A helical minibinder for a Dermacoccus helix-turn-helix protein

The starting design is a 63-residue minibinder that lays two helices against a helix-turn-helix domain-containing protein from Dermacoccus, covering parts of two target helices and the adjoining loops. All structures and binding changes described here are computed, and none has been checked by experiment.

Target sequence: MAGLSNEQQENVWALWAKGESIRLIARTIGASQTPVRTLLRRHGGVKPPPRARNRRHLSLSEREEISRGLAAGLSCRVIAARLGRHHTSISREVAR

Starting design: SITVKSLQRRFNRIAERVVSLEDDLREMDEEQGNEEAGDLADEIKERMMEIFDLAIAFFERNA

On the binder's first helix, K5 forms a salt bridge with target E20, while Q8, R9 and N12 hydrogen bond to the backbone between target W16 and E20. Binder E16 and V19 rest on target V46. On the second helix, F52 and I56 cover target W16, L40 and R41, and binder D53 and E60 pair with target R41 and R37, respectively.

Each round is compared with the parent sequence, the best design up to that point. Substitutions are always in the binder, and target residues are marked as such.

Round 1 tries Q8L+E31P+E60Y, and the predicted effect is strongly negative. The variant cannot be placed reliably on the target. Leucine cannot make the hydrogen bonds from Q8 to the backbone of target W16, G19 and E20, tyrosine lacks the charge that pairs E60 with target R37, and proline may disturb the first helix. Any of these could contribute.

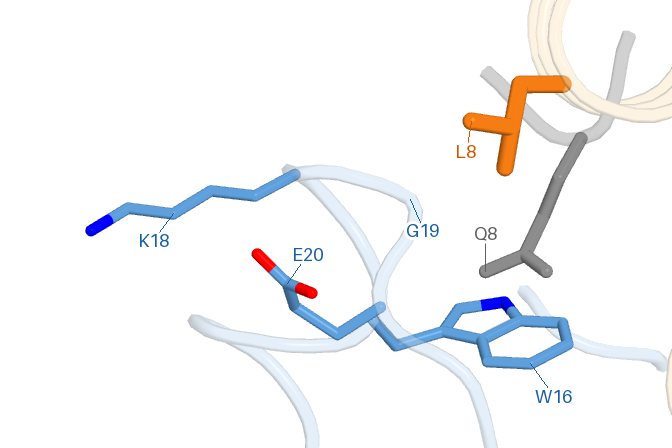
Q8L overlaid on the parent's pose near target W16, K18, G19 and E20, with the old side chain gray, the new one orange and target residues blue. Dashes in these pictures mark polar contacts in a single prediction; the description keeps to bonds found in a majority of the models.

Round 2, M49K+F52E, is computed to be highly unfavorable, with no dependable bound structure. M49 only grazes the target, whereas F52 lies against target W16, L40, R41, G44 and G45. Putting a carboxylate where that ring packs is the likelier cause, since a charge is costly to remove from water.

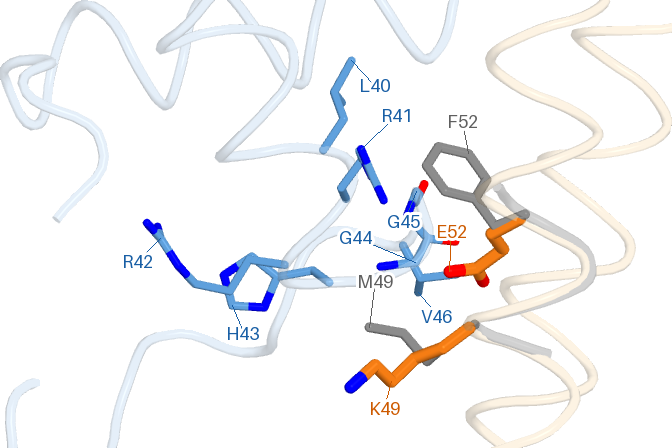
F52E and M49K overlaid on the parent's pose beside target L40 through V46.

In round 3, E27H+E30R leaves predicted binding essentially unchanged. Position 27 has no lasting contact with either side chain, and position 30 exchanges a glancing contact with target T88 for one with target G84. Both lie on the first helix outside the main interface, which may explain the tolerance. The starting design remains the parent sequence.

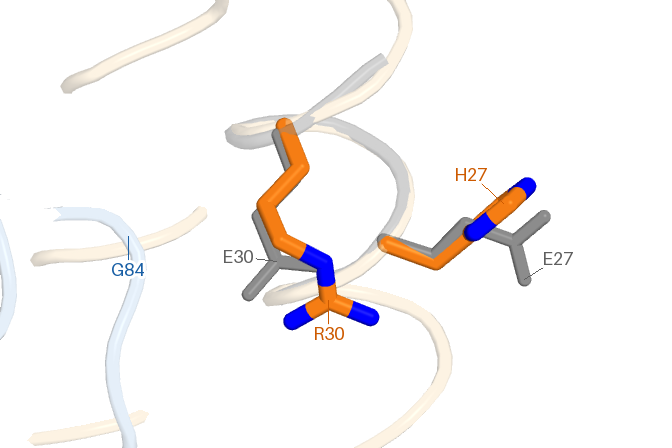
E30R and E27H with target G84, the parent overlaid on the variant's pose.

Round 4 introduces D24P+F59Y+E60Y, with a large negative predicted effect. No trustworthy pose emerges. D24 has no steady partner on the target, but proline there removes a backbone hydrogen bond and could kink the first helix. The variant also gives up the charge facing target R37 and adds a hydroxyl to F59 near target W16, so the cause cannot be singled out.

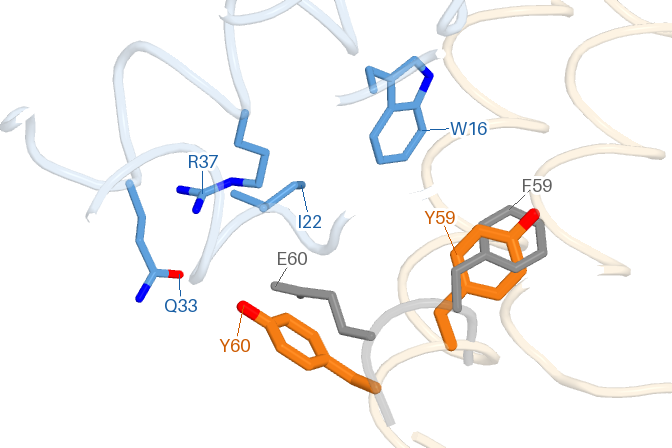
E60Y and F59Y with target W16, I22, Q33 and R37.

Round 5 makes M49K+I56L, which is computed to be favorable. K49 stays at the rim, brushing target R41, R42 and G44. L56 keeps the contacts of isoleucine with target W16, I22 and R41 and drops the one with target L40. The contacts do not explain the gain, though leucine generally suits a helix better than a beta-branched residue, and lysine suits an exposed edge. Both substitutions enter the parent sequence.

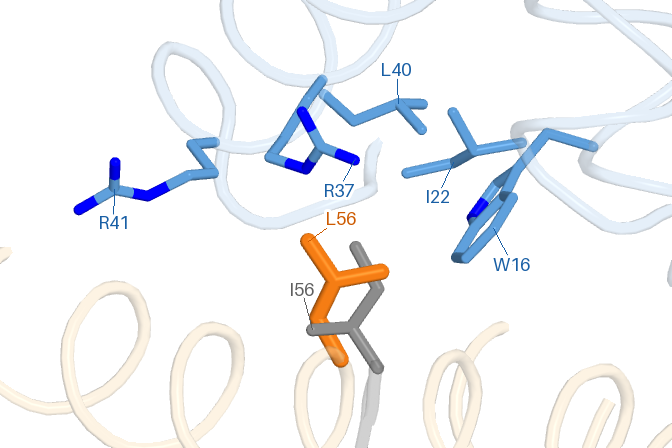
I56L among target W16, I22, R37, L40 and R41.

For N12Y+E22I+F52E in round 6, the predicted effect is strongly negative, and the binding mode is unresolved. N12 hydrogen bonds to target W16 in the parent sequence, while E22 makes no lasting contact. The recurrence of F52E points toward lost aromatic packing and leaves the effects of the other two substitutions unknown.

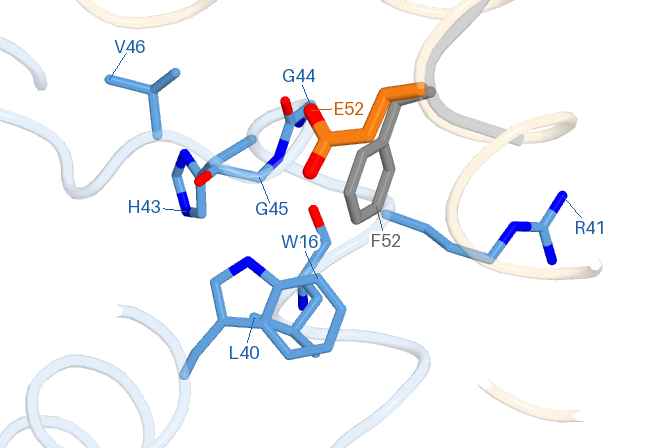
F52E overlaid on the parent's pose, with target W16, L40, R41 and H43 through V46.

Round 7, K49Q+F52L, is computed to be very unfavorable and yields no reliable pose. Position 49 is only loosely engaged, so suspicion again falls on position 52. Leucine is hydrophobic but lacks the broad, flat face of phenylalanine, which may be needed to span the surface from target W16 to target G44 and G45.

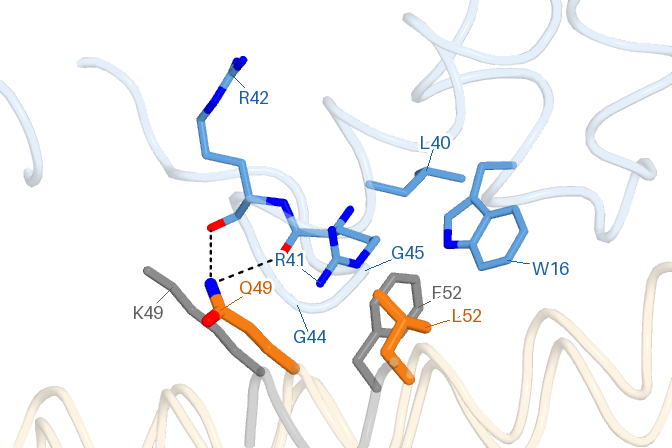
F52L and K49Q with target W16, L40, R41, R42, G44 and G45.

Round 8 combines E16R+K45M+L56V, and the predicted effect is large and negative. The binder shifts. R16 still rests on target V46, but the shorter V56 retains only target I22, losing target W16 and R41, and E60 no longer packs against target I22. New packing appears between M45 and target H43, between M48 and target G44, and from K49 and D53 to target R41. These gains apparently do not make up for a looser center.

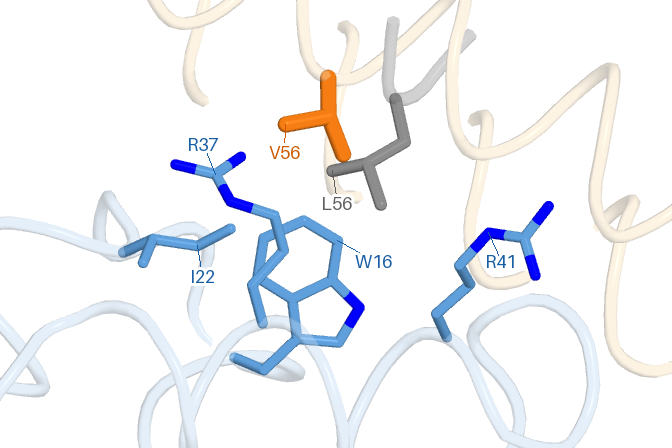
L56V with target W16, I22, R37 and R41.

In round 9, V19I+E30D+E35L is computed to be strongly unfavorable. I19 meets target V46 as valine did, D30 gains a salt bridge with target R56, and position 35 stays unengaged. The contacts offer no clear reason for the decline, and they show that a new salt bridge need not mean better predicted binding.

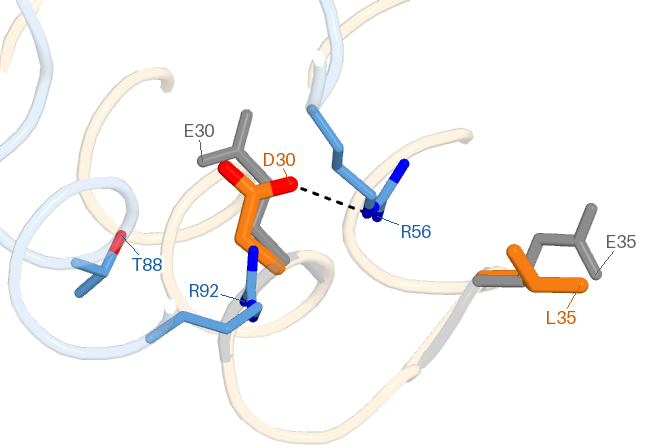
E30D and E35L with target R56, T88 and R92, the parent overlaid on the variant's pose.

Round 10 tests D29P+E30D+E35R, with a negative predicted effect. In the parent sequence, D29 reaches outside the main site to form a salt bridge with target R92. That pairing disappears, as do the faint contacts of position 30 with target T88, S89 and R92, and the binder moves. R35 finds no partner. The lost charge pair and a proline within the first helix are both plausible causes.

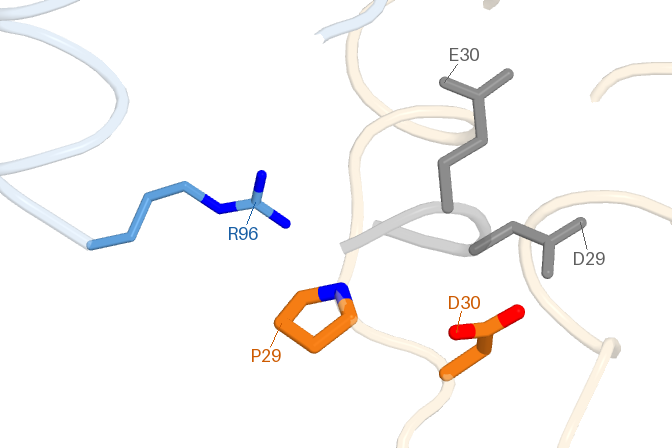
E30D and D29P with target R96, the parent overlaid on the variant's pose.

Round 11, R9D+D29N+E35M, is computed to be unfavorable. R9 lies along target K18 and hydrogen bonds to its backbone, whereas the short aspartate, which lacks arginine's donor groups, only skims target A17. Neutral N29 loses the salt bridge with target R92, and M35 stays clear of the target. Either loss could account for the result.

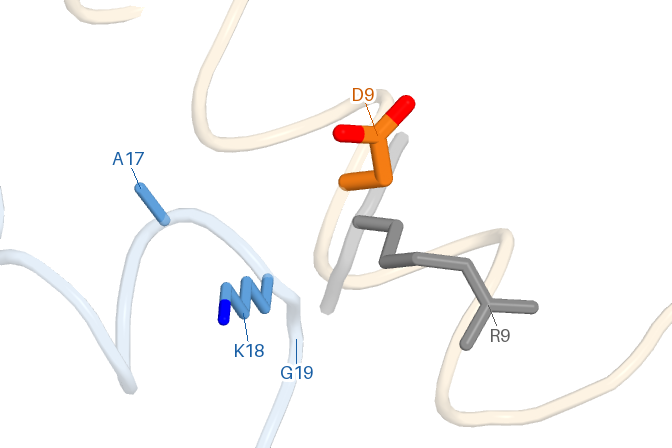
R9D beside target A17, K18 and G19.

With K5P+E31D+F52Y in round 12, the predicted effect is sharply negative, and no bound arrangement can be trusted. Proline removes the charge that K5 offers target E20 and may weaken the start of the helix. Tyrosine keeps the ring at position 52 but adds a hydroxyl that this packed site may not accommodate. E31, in marginal contact with target T88, seems less likely to matter.

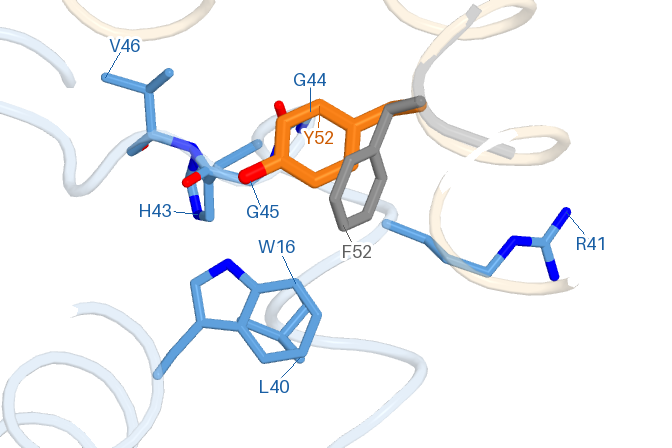
F52Y overlaid on the parent's pose, with target W16, L40, R41 and H43 through V46.

Round 13 makes Q8N+E35Q, which is computed to be unfavorable. Q8 hydrogen bonds to the backbone of target W16 and E20 and lies against target W16 and G19. Asparagine has the same amide on a chain one carbon shorter, and it keeps only the packing with target W16. Since position 35 has no steady contact before or after, insufficient reach at position 8 is the likely explanation.

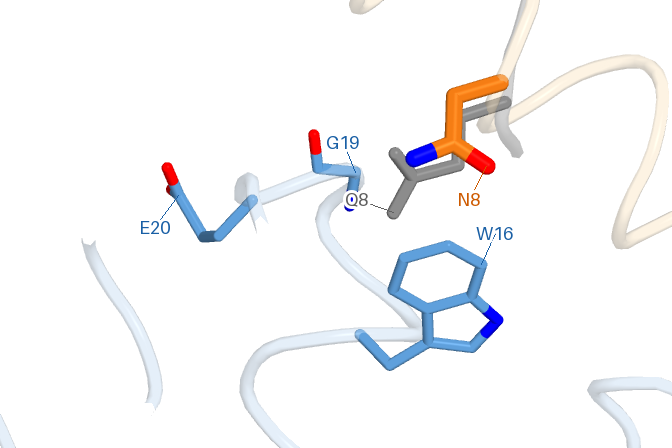
Q8N with target W16, G19 and E20.

Round 14 brings E16Y+L56F+A63E and a strongly negative predicted effect, without a credible pose. L56 sits among target W16, I22 and R41, where phenylalanine may be too bulky. The substitutions at E16, which rests on target V46, and at the terminal A63, near target S21, could also contribute.

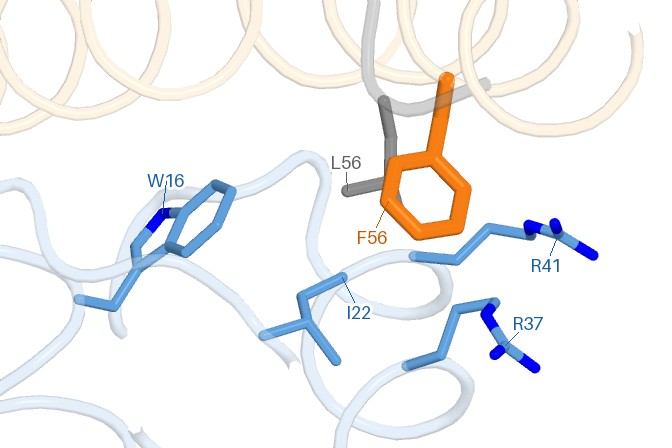
L56F with target W16, I22, R37 and R41.

Round 15 tries N12Y+E31S+E35Y, and the predicted effect is positive. N12 engaged only target W16. In a shifted pose, Y12 gives up those hydrogen bonds but packs across target W16, A17, G45 and V46 and hydrogen bonds to the backbone of target K47. Neither S31 nor Y35 holds a steady contact, so the ring bridging the target's helix and loop is the most plausible source of the gain, although no variant isolates it. This also suggests that N12Y was not the main problem in round 6. All three substitutions join the parent sequence.

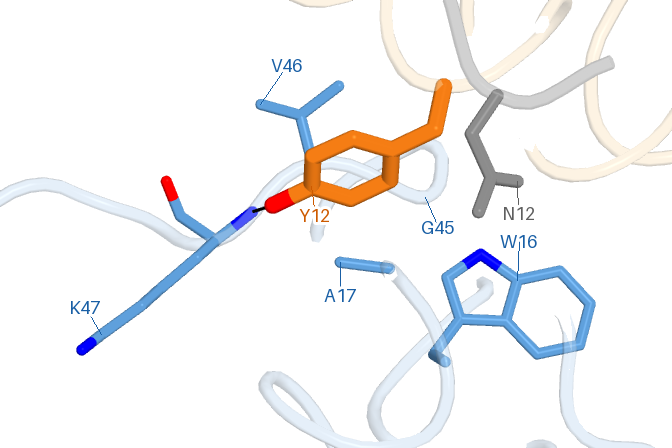
N12Y with target W16, A17, G45, V46 and K47.

In round 16, D39E+L56M is computed to be unfavorable. Position 39 stays off the interface. M56 keeps target I22 and R41 and gains target R37, but it leaves target W16. As the binder shifts, E60 gains packing with target R37 and R9 loses it with target G19. Valine at position 56 also lost target W16, which suggests that this contact is worth preserving.

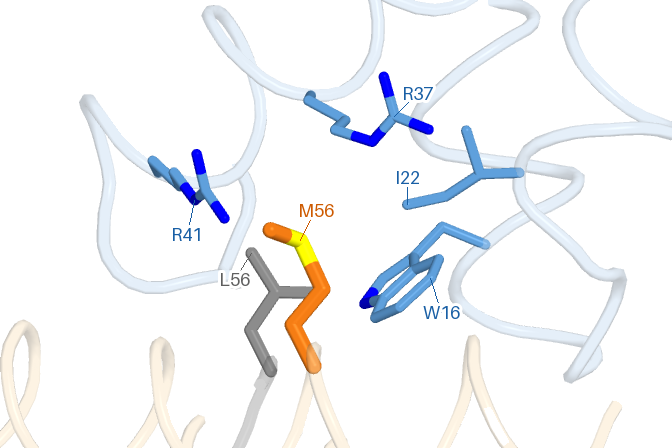
L56M with target W16, I22, R37 and R41.

Round 17, K5V+K45R+L56F, has a large negative predicted effect and leaves the pose undetermined. Valine cannot replace the salt bridge from K5 to target E20, and phenylalanine may again crowd position 56. K45R preserves the charge at a position that scarcely reaches target H43, making it the least likely cause.

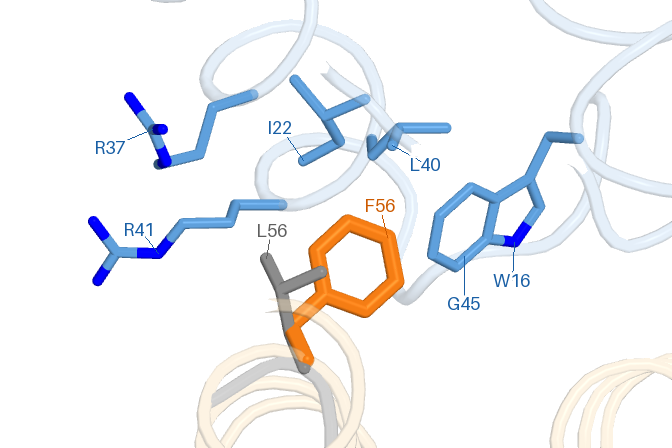
L56F overlaid on the parent's pose, with target W16, I22, R37, L40, R41 and G45.

The best design is the one from round 15, which carries N12Y+E31S+E35Y+M49K+I56L. Its binding is computed to be far more favorable than that of the starting design, and its interface is modelled with confidence.

Final design: SITVKSLQRRFYRIAERVVSLEDDLREMDESQGNYEAGDLADEIKERMKEIFDLALAFFERNA

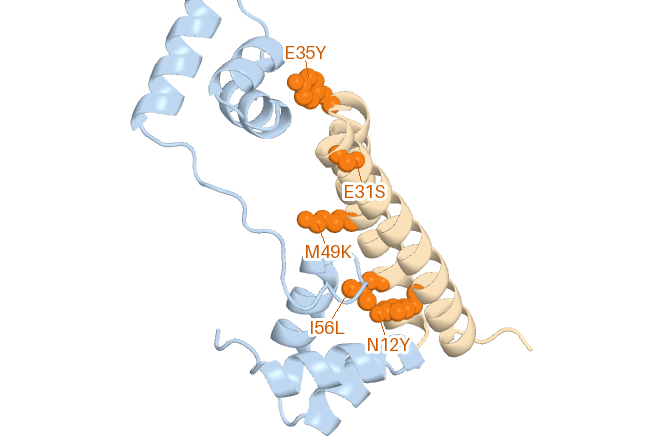
The final complex, with the target pale blue, the binder pale orange and side chains that differ from the start as orange spheres.

The predictions favor a binder that surrounds target W16 with closely fitted side chains. On the second helix, that means phenylalanine at 52 and leucine at 56, with F59 also against the tryptophan. Acidic residues at 53 and 60 flank this patch and pair with target R41 and R37. On the first helix, the favored design has lysine at 5 for target E20, glutamine at 8 to reach the target backbone, arginine at 9 along target K18 and G19, tyrosine at 12 stretching to the loop at target G45 through K47, and valine at 19 on target V46.

The predictions disfavor variants with glutamate, leucine or tyrosine at 52, with valine, methionine or phenylalanine at 56, or with shortened side chains at 8 and 9. They also disfavor those that remove existing salt bridges or put proline in the first helix. Positions 27, 30, 31, 35 and 49 each accept at least one replacement and appear to offer more freedom. Because every round changes several residues together, these preferences for individual positions remain inferences.